The target was an outer membrane efflux protein from Hymenobacter, with this sequence: MKKIYVAALLLAGFMAPSAAQAGNGDESLKSRAAVLTRRMSETTKLDEGQYLKVKQLNLRMLGEVADIKARYNGTPALDEQLSQVQMRYEWDLAAILWPRQMAAYTQSKLNVTAFNGR

The starting design was a minibinder of 73 residues: SLEELVKVIMKLLREAGFSPEIIRYFERRLRSLIARIEEDEDDDDDDDDAMEQLQAQLAIIASFIAQKLAQQQ

Modelled complex:
């Protein structure tokens, strides 16, 4: 069973309604990264320095996901490539967050994973 | 030693079937962190933070390995 939908959680659960309309280039990714970062800040209580670092990381992650989807959509490699993006993201996130904040992130992820990852 | 630990971890990742790209990503960052710990510039912040960060990052790798193995049954 190759249910690696934890990566899809990072994408689908955090789209802003206004970001859905843009759909092109840097502006759309920046808007989605900002929305994602605000939601994570509510969950993990980011300070200002962490907020900036996490926002930059989220922008990178969203760009990597978009690139992977453009290159691998409809192929067997898609899930593996998305899993790698998620692993790199979580590795770098753990270096920014304090352990309590990382635990809060993980708990939020597990709640959605239990819904999706039977 | 920390170098021996990194070698064991990289071997475990290869045996679990992780791609060379993600293994190299983890290895580079682990070695950079270890170099910071071993060079010890006598900055009080560096000693505790670097070792604590290493422990956190090792826990993340262990989590990735456990997830990969569970997918294989």
């Amino acid at each position: 069973m190759k249910k690696i939908y934890v990566a899809a959680l990072l994408l689908a659960g955090f789209m802003a309604p206004s970001a859905a309309q843009a759909g092109n280039g840097d502006e759309s990714l920046k808007s989605r990264a900002a929305v994602l970062t605000r939601r994570m800040s509510e969950t993990t209580k980011l300070d200002e320095g962490q907020y900036l670092k996490v926002k930059q990381l989220n922008l990178r992650m969203l760009g990597e996901v978009a690139d992977i989807k453009a290159r691998y959509n409809g192929t067997p490699a898609l899930d593996e490539q998305l899993s790698q993006v998620q692993m790199r993201y979580e590795w770098d996130l753990a270096a920014i967050l304090w352990p309590r904040q990382m635990a809060a992130y993980t708990q939020s992820k597990l709640n959605v994973t239990a819904f999706n990852g039977r | 030693s920390l170098e021996e630990l990194v070698k064991v971890i990289m071997k475990l990742l290869r045996e679990a079937g992780f791609s060379p790209e993600i293994i190299r990503y983890f290895e580079r960052r682990l070695r950079s962190l270890i170099a910071r710990i071993e060079e010890d510039e006598d900055d009080d912040d560096d000693d505790d933070d670097a070792m604590e960060q290493l422990q956190a990052q090792l826990a993340i790798i262990a989590s990735f390995i456990a997830q990969k193995l569970a997918q294989q049954q």

Every structure and binding outcome here is a computational prediction, not a measured result.

Let's begin with L30M, in the binder's second helix. This candidate ranked lower than the starting design, which remained the parent sequence. The binder's L30 had rested against W91 of the target, and with methionine there the model could not place the binder reliably. Methionine is also hydrophobic, but it is longer and more flexible, and perhaps it fitted the tryptophan less well among these particular neighbours.

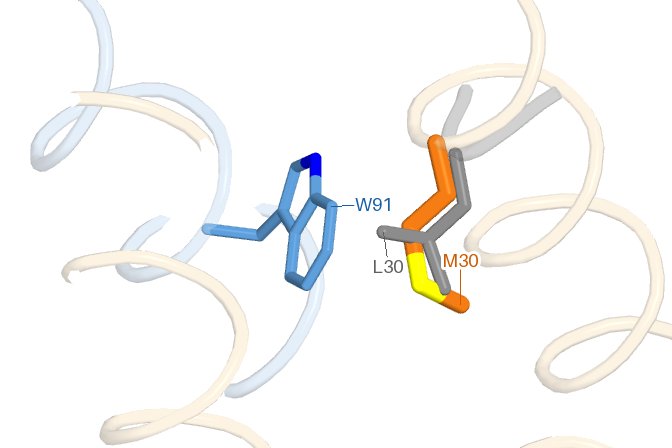
L30M is shown beside target W91, with the old side chain in gray, the new one in orange and the target residue in blue. Only one of the repeated predictions is pictured each time, with dashes for its possible hydrogen bonds; the text counts only contacts that most of the models share.

The next candidate, S19E+F26V+Q53L, underperformed badly in silico and was dropped. In the parent sequence, loop residue S19 had formed a hydrogen bond to target Q84, F26 in the second helix had lain against target W91, and Q53 in the third helix had grazed target A95. No dependable binding mode emerged after the substitutions. Shrinking phenylalanine to valine may have left a hole beside the tryptophan, but with three changes at once we cannot single one out.

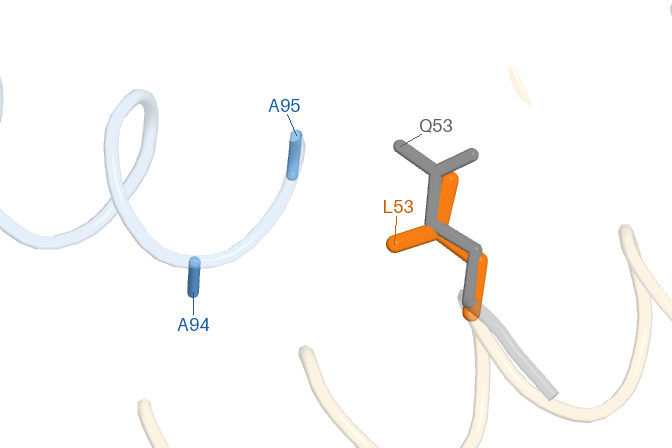
Q53L is shown near target A94 and A95, with the variant laid onto the earlier design's pose.

F18Y ranked higher and became the parent sequence. Position 18 sat in the loop before the binder's second helix, where phenylalanine and tyrosine both leaned on target M87. The differences appeared elsewhere. Binder F26 gained contact with target R88, binder I60 with target E90, and binder F64 with target Q86, while the hydrogen bond from binder S19 to target Q84 disappeared. Tyrosine keeps the aromatic ring and adds a hydroxyl, so one reading is that it preserved the methionine contact while nudging the neighbouring helices into a closer fit.

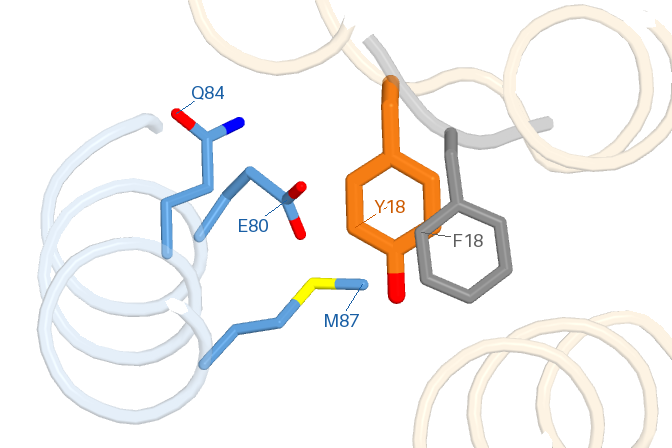
F18Y is shown with target E80, Q84 and M87.

With L13M, in the binder's first helix, the design outperformed the parent sequence in silico, and the methionine was carried forward. Both the old and the new side chain only brushed target M87. A flexible methionine might have settled more comfortably at this edge of the interface, but the contacts did not explain the gain.

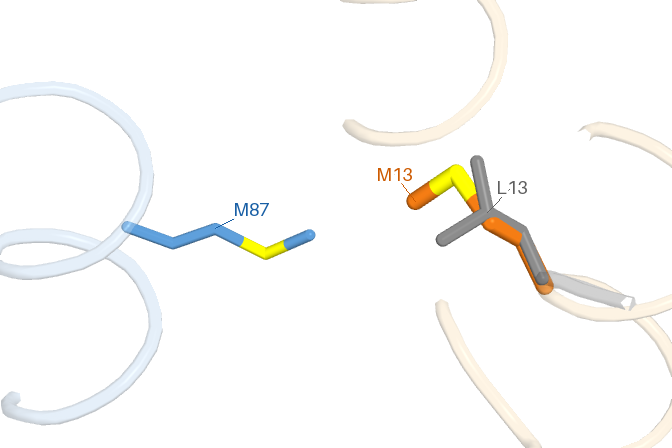
L13M is shown near target M87, with the old binder laid onto the new pose.

Then came M13L+I60M, which ranked far lower and was discarded. It restored leucine at position 13, on the fringe of target M87, and replaced a third-helix isoleucine that had been nestled against target E90 and M102. The model gave no trustworthy complex. Undoing the previous gain presumably cost something, and a longer side chain at 60 may also have crowded the target's helix, though that substitution was never tested alone.

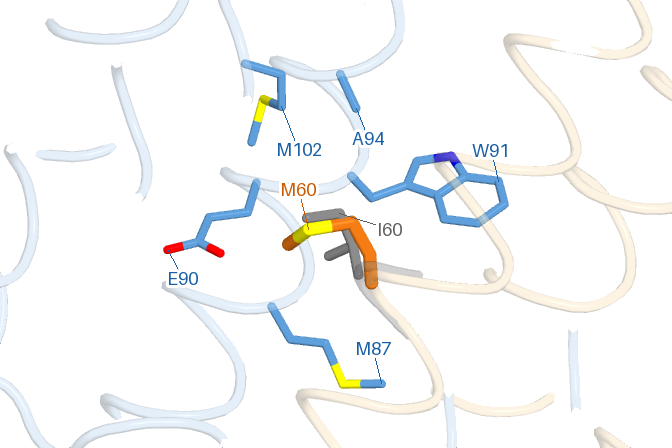
I60M is shown among target M87, E90, W91, A94 and M102, with the variant laid onto the earlier design's pose.

Y18L underperformed in silico by a wide margin, so the tyrosine stayed. Leucine still reached target M87, but the binder shifted on the target. Binder S19 recovered its hydrogen bond to target Q84, and binder I22 moved from target Q84 to M87. Meanwhile, binder F26 let go of target R88, and binder I61 lost target M87. Taken together, the three residues tried at 18 suggested that a hydrophobic contact was not enough, and that a flat ring, preferably tyrosine's, helped to orient the whole binder.

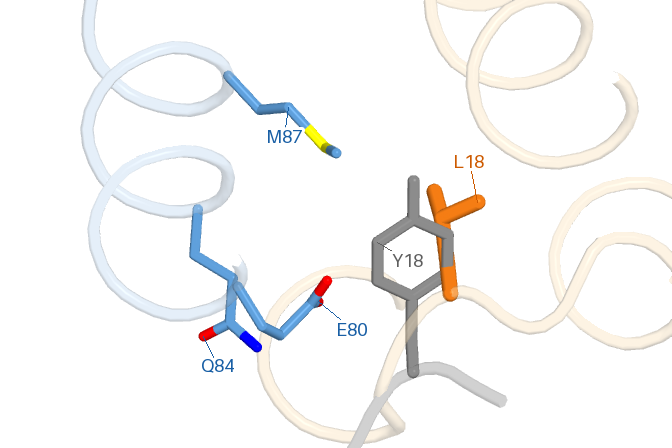
Y18L is shown with target E80, Q84 and M87.

K68R, toward the end of the binder's third helix, ranked about level with the parent sequence and was not kept. Lysine had formed a salt bridge with target E80, and arginine formed one too. Both offer a positive charge on a long side chain, which was apparently all this contact asked for.

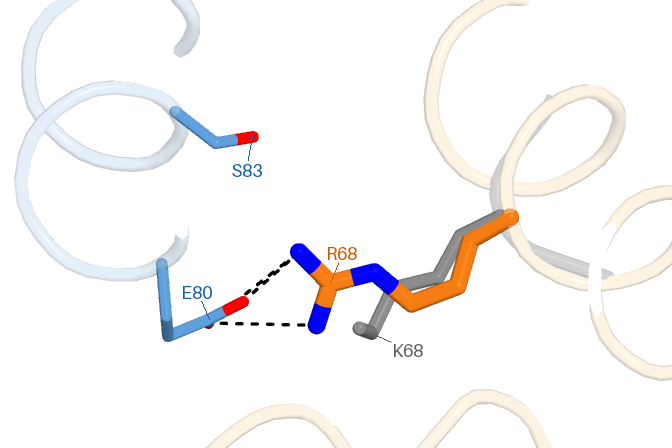
K68R is shown with target E80 and S83, with the old binder laid onto the new pose.

The candidate carrying L58D, also in the third helix, ranked far lower, leaving the parent sequence in place. The binder's leucine had only skimmed target W91, yet with aspartate the model found no convincing way to dock the binder. Aspartate is costly to bury and poor at supporting a helix, so it may have disturbed the binder's fold or the nonpolar surroundings of the tryptophan. A faint contact with the target did not mean that a position was free to change.

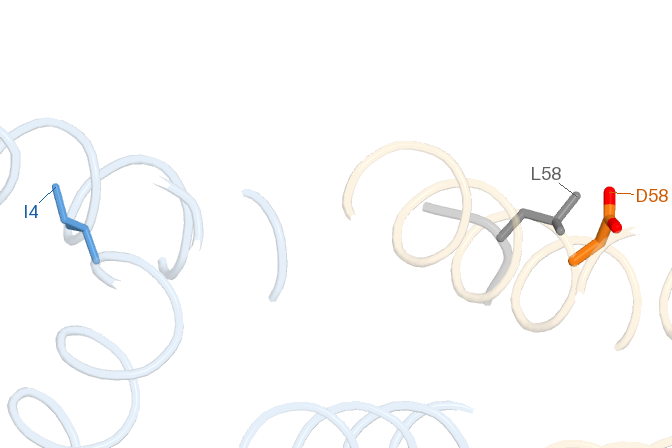
L58D is shown with target I4.

Farther along that helix, I65L underperformed in silico and was set aside. Neither isoleucine nor leucine made a lasting contact with the target, so the interface offered no explanation. The two have the same size but branch at different carbons, and that difference might have mattered to the binder's internal packing.

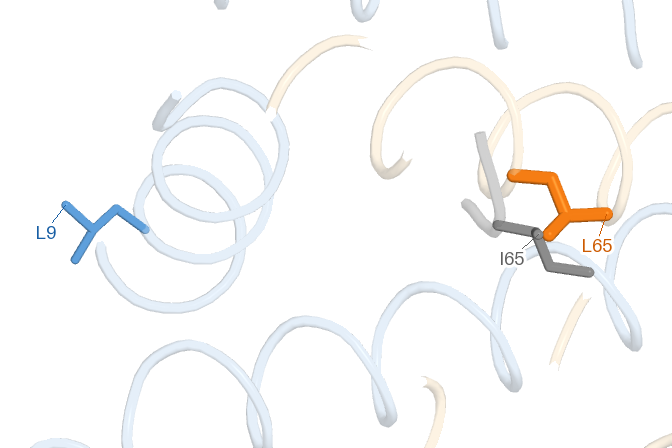
I65L is shown with target L9.

Now consider Q53K+I60V, a pair of third-helix substitutions. This candidate ranked higher and took over as the parent sequence. Where the binder's glutamine had hardly reached target A95, lysine settled against it. Valine at 60 kept the contact with target E90 and gave up the one with target M102, and binder L33 came to rest on target W91. Lysine's long hydrocarbon stem can cover a small nonpolar residue like alanine, and the shorter valine may have let the binder sit closer. Either substitution, or both, could have produced the gain.

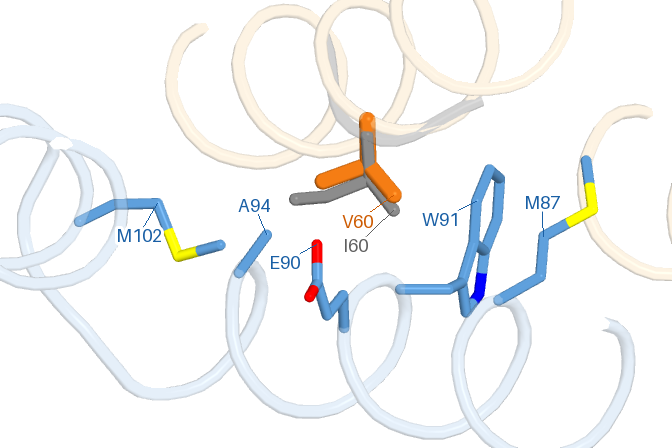
I60V is shown among target M87, E90, W91, A94 and M102, with the old binder laid onto the new pose.

D49E left the ranking essentially unchanged, and the aspartate was retained. This residue, early in the binder's third helix, had just grazed W98 in a loop of the target. Glutamate, with the same charge and one more methylene, lay properly against that tryptophan. Notice that a fuller contact at the periphery brought no clear predicted benefit.

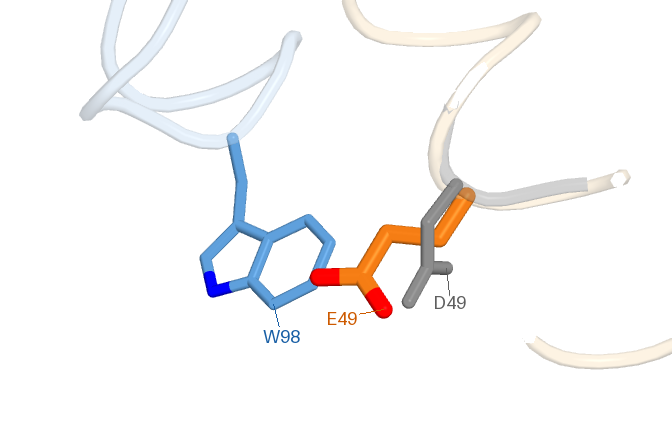
D49E is shown beside target W98.

A70V performed much like the parent sequence in silico and was not adopted. The position lay near the binder's C-terminus, and neither alanine nor valine held a steady contact with the target. The added hydrophobic bulk presumably had nothing useful to meet.

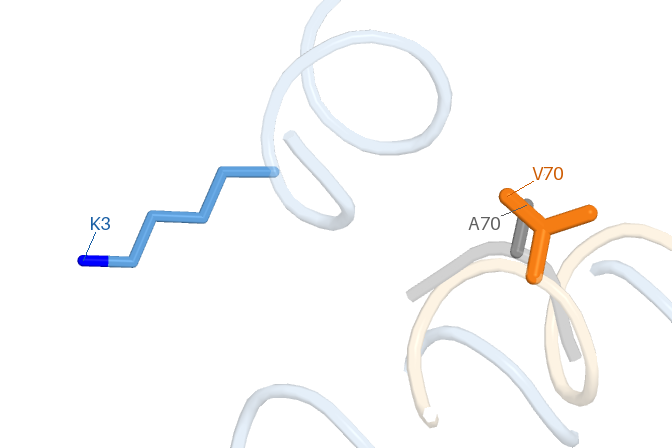
A70V is shown with target K3.

The triple substitution R29K+L30M+L58F outperformed the parent sequence in silico, and all three changes were carried forward. They converged on target W91. In the binder's second helix, K29 and M30 lay against that tryptophan, as arginine and leucine had before them. In the third helix, L58 had by now no stable contact with the target, whereas phenylalanine reached W91.

It is tempting to infer that the larger aromatic ring completed a pocket around the tryptophan, but no candidate isolated L58F. Recall, too, that L30M alone had ranked lower in the starting design. Its new neighbours may have accommodated it better, or the other substitutions may simply have outweighed its cost.

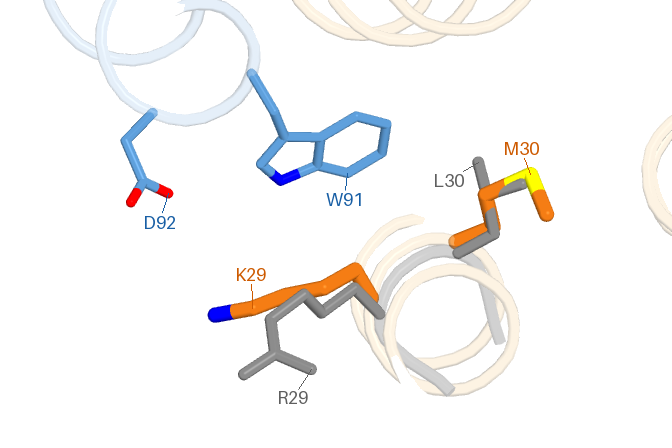
R29K and L30M are shown with target W91 and D92.

K68R was then tried on this new parent sequence, and again it ranked about the same, so lysine remained. The salt bridge to target E80 survived, while binder I61 lost its contact with target M87. In two different backgrounds, then, the predictions showed no real preference between the two positive side chains.

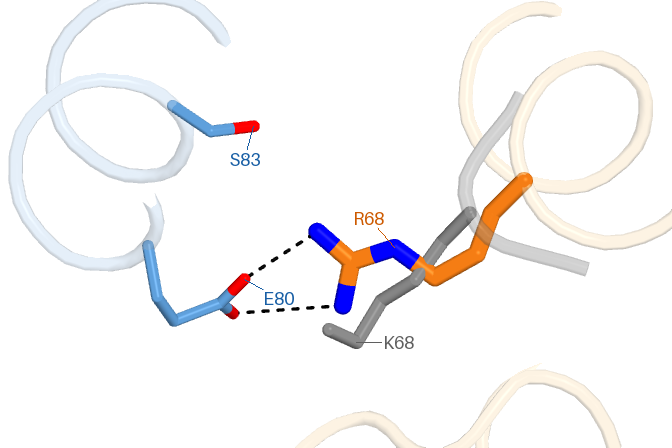
K68R is shown with target E80 and S83.

M30P+F64W ranked far lower and was rejected. The binder's proline still touched target W91. Its F64 had spanned target Q86, M87 and E90, and tryptophan lost Q86, kept the others and added a hydrogen bond to E90. But the binder moved. Although its I22 picked up target M87 and its V60 picked up target M102, its L33 left target W91, its I61 left target M87, and its K68 lost the salt bridge to target E80. Proline cannot donate the backbone hydrogen bond that a helix needs, so a distorted second helix was a plausible cause, though the bulky tryptophan could also have displaced the binder.

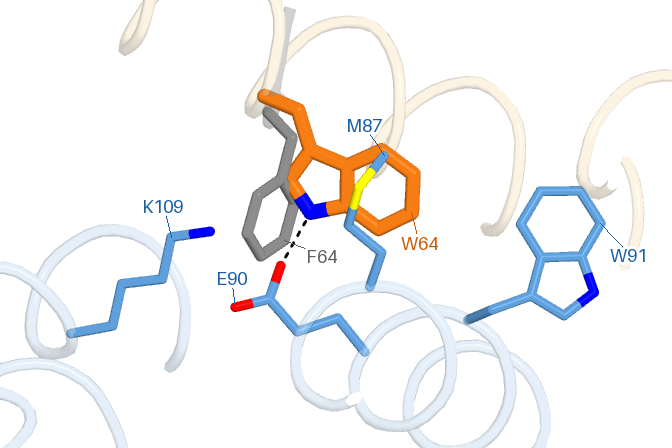
F64W is shown with target M87, E90, W91 and K109, with the old binder laid onto the new pose.

With I22S+F26A+F64E, the design underperformed severely in silico, and the parent sequence stood. Binder I22 had rested on target Q84, binder F26 on target M87, R88 and W91, and binder F64 on target Q86, M87 and E90. After the substitutions, the model could not settle on a binding mode. Serine and alanine removed much of the nonpolar surface, and glutamate introduced a negative charge at a position that had faced target E90. Any of these could have hurt, and their effects could not be separated.

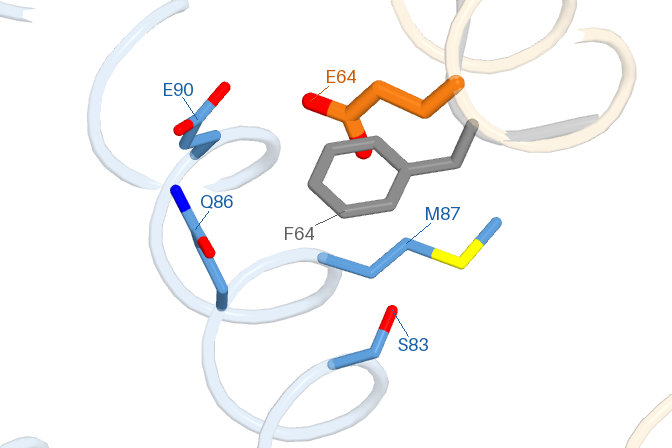
F64E is shown with target S83, Q86, M87 and E90, with the variant laid onto the earlier design's pose.

The best design overall therefore carried L13M+F18Y+R29K+L30M+Q53K+L58F+I60V. It ranked far higher than the starting design, and its interface was predicted with confidence. Here is its sequence: SLEELVKVIMKLMREAGYSPEIIRYFERKMRSLIARIEEDEDDDDDDDDAMEKLQAQFAVIASFIAQKLAQQQ

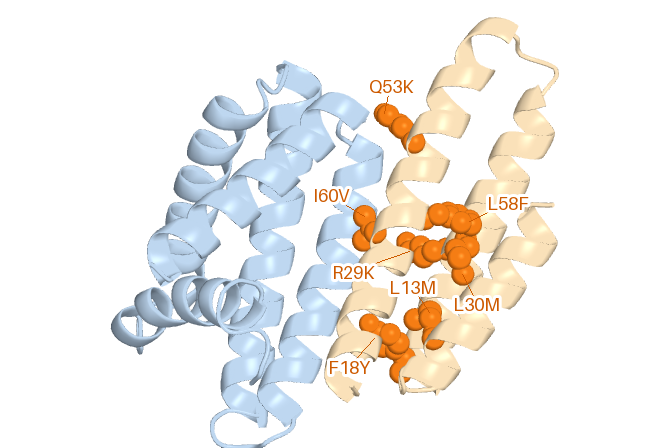
The whole final complex is shown with the target in pale blue, the binder in pale orange and the side chains that differ from the start as orange spheres.

So what did this target want from a binder? Above all, the predictions favored nonpolar packing around its W91 and M87. In the best design, the binder surrounded W91 with aromatic F26 and F58, hydrophobic M30, L33 and I61, and the long side chains of K29 and Q57. It covered M87 with Y18, F26, I61 and F64, while its I22, Y25 and V60 lay against target Q84, R88 and E90, respectively. Polar contacts completed the site, with binder Q57 and K53 hydrogen bonding to the backbone of target W91 and A95, and a positive residue at binder position 68, either lysine or arginine, pairing with target E80.

The clearest individual preferences in the binder were tyrosine at 18, methionine at 13 and isoleucine over leucine at 65. Lysine at 53, phenylalanine at 58 and valine at 60 were favored as parts of combinations. The predictions went against leucine at 18 and aspartate at 58, and against combinations that shrank F26, lengthened the side chain at 60, put proline in the second helix or replaced F64. What they favored was a binder with intact helices, aromatic rings kept over the target's M87, and a snug hydrophobic pocket for its W91.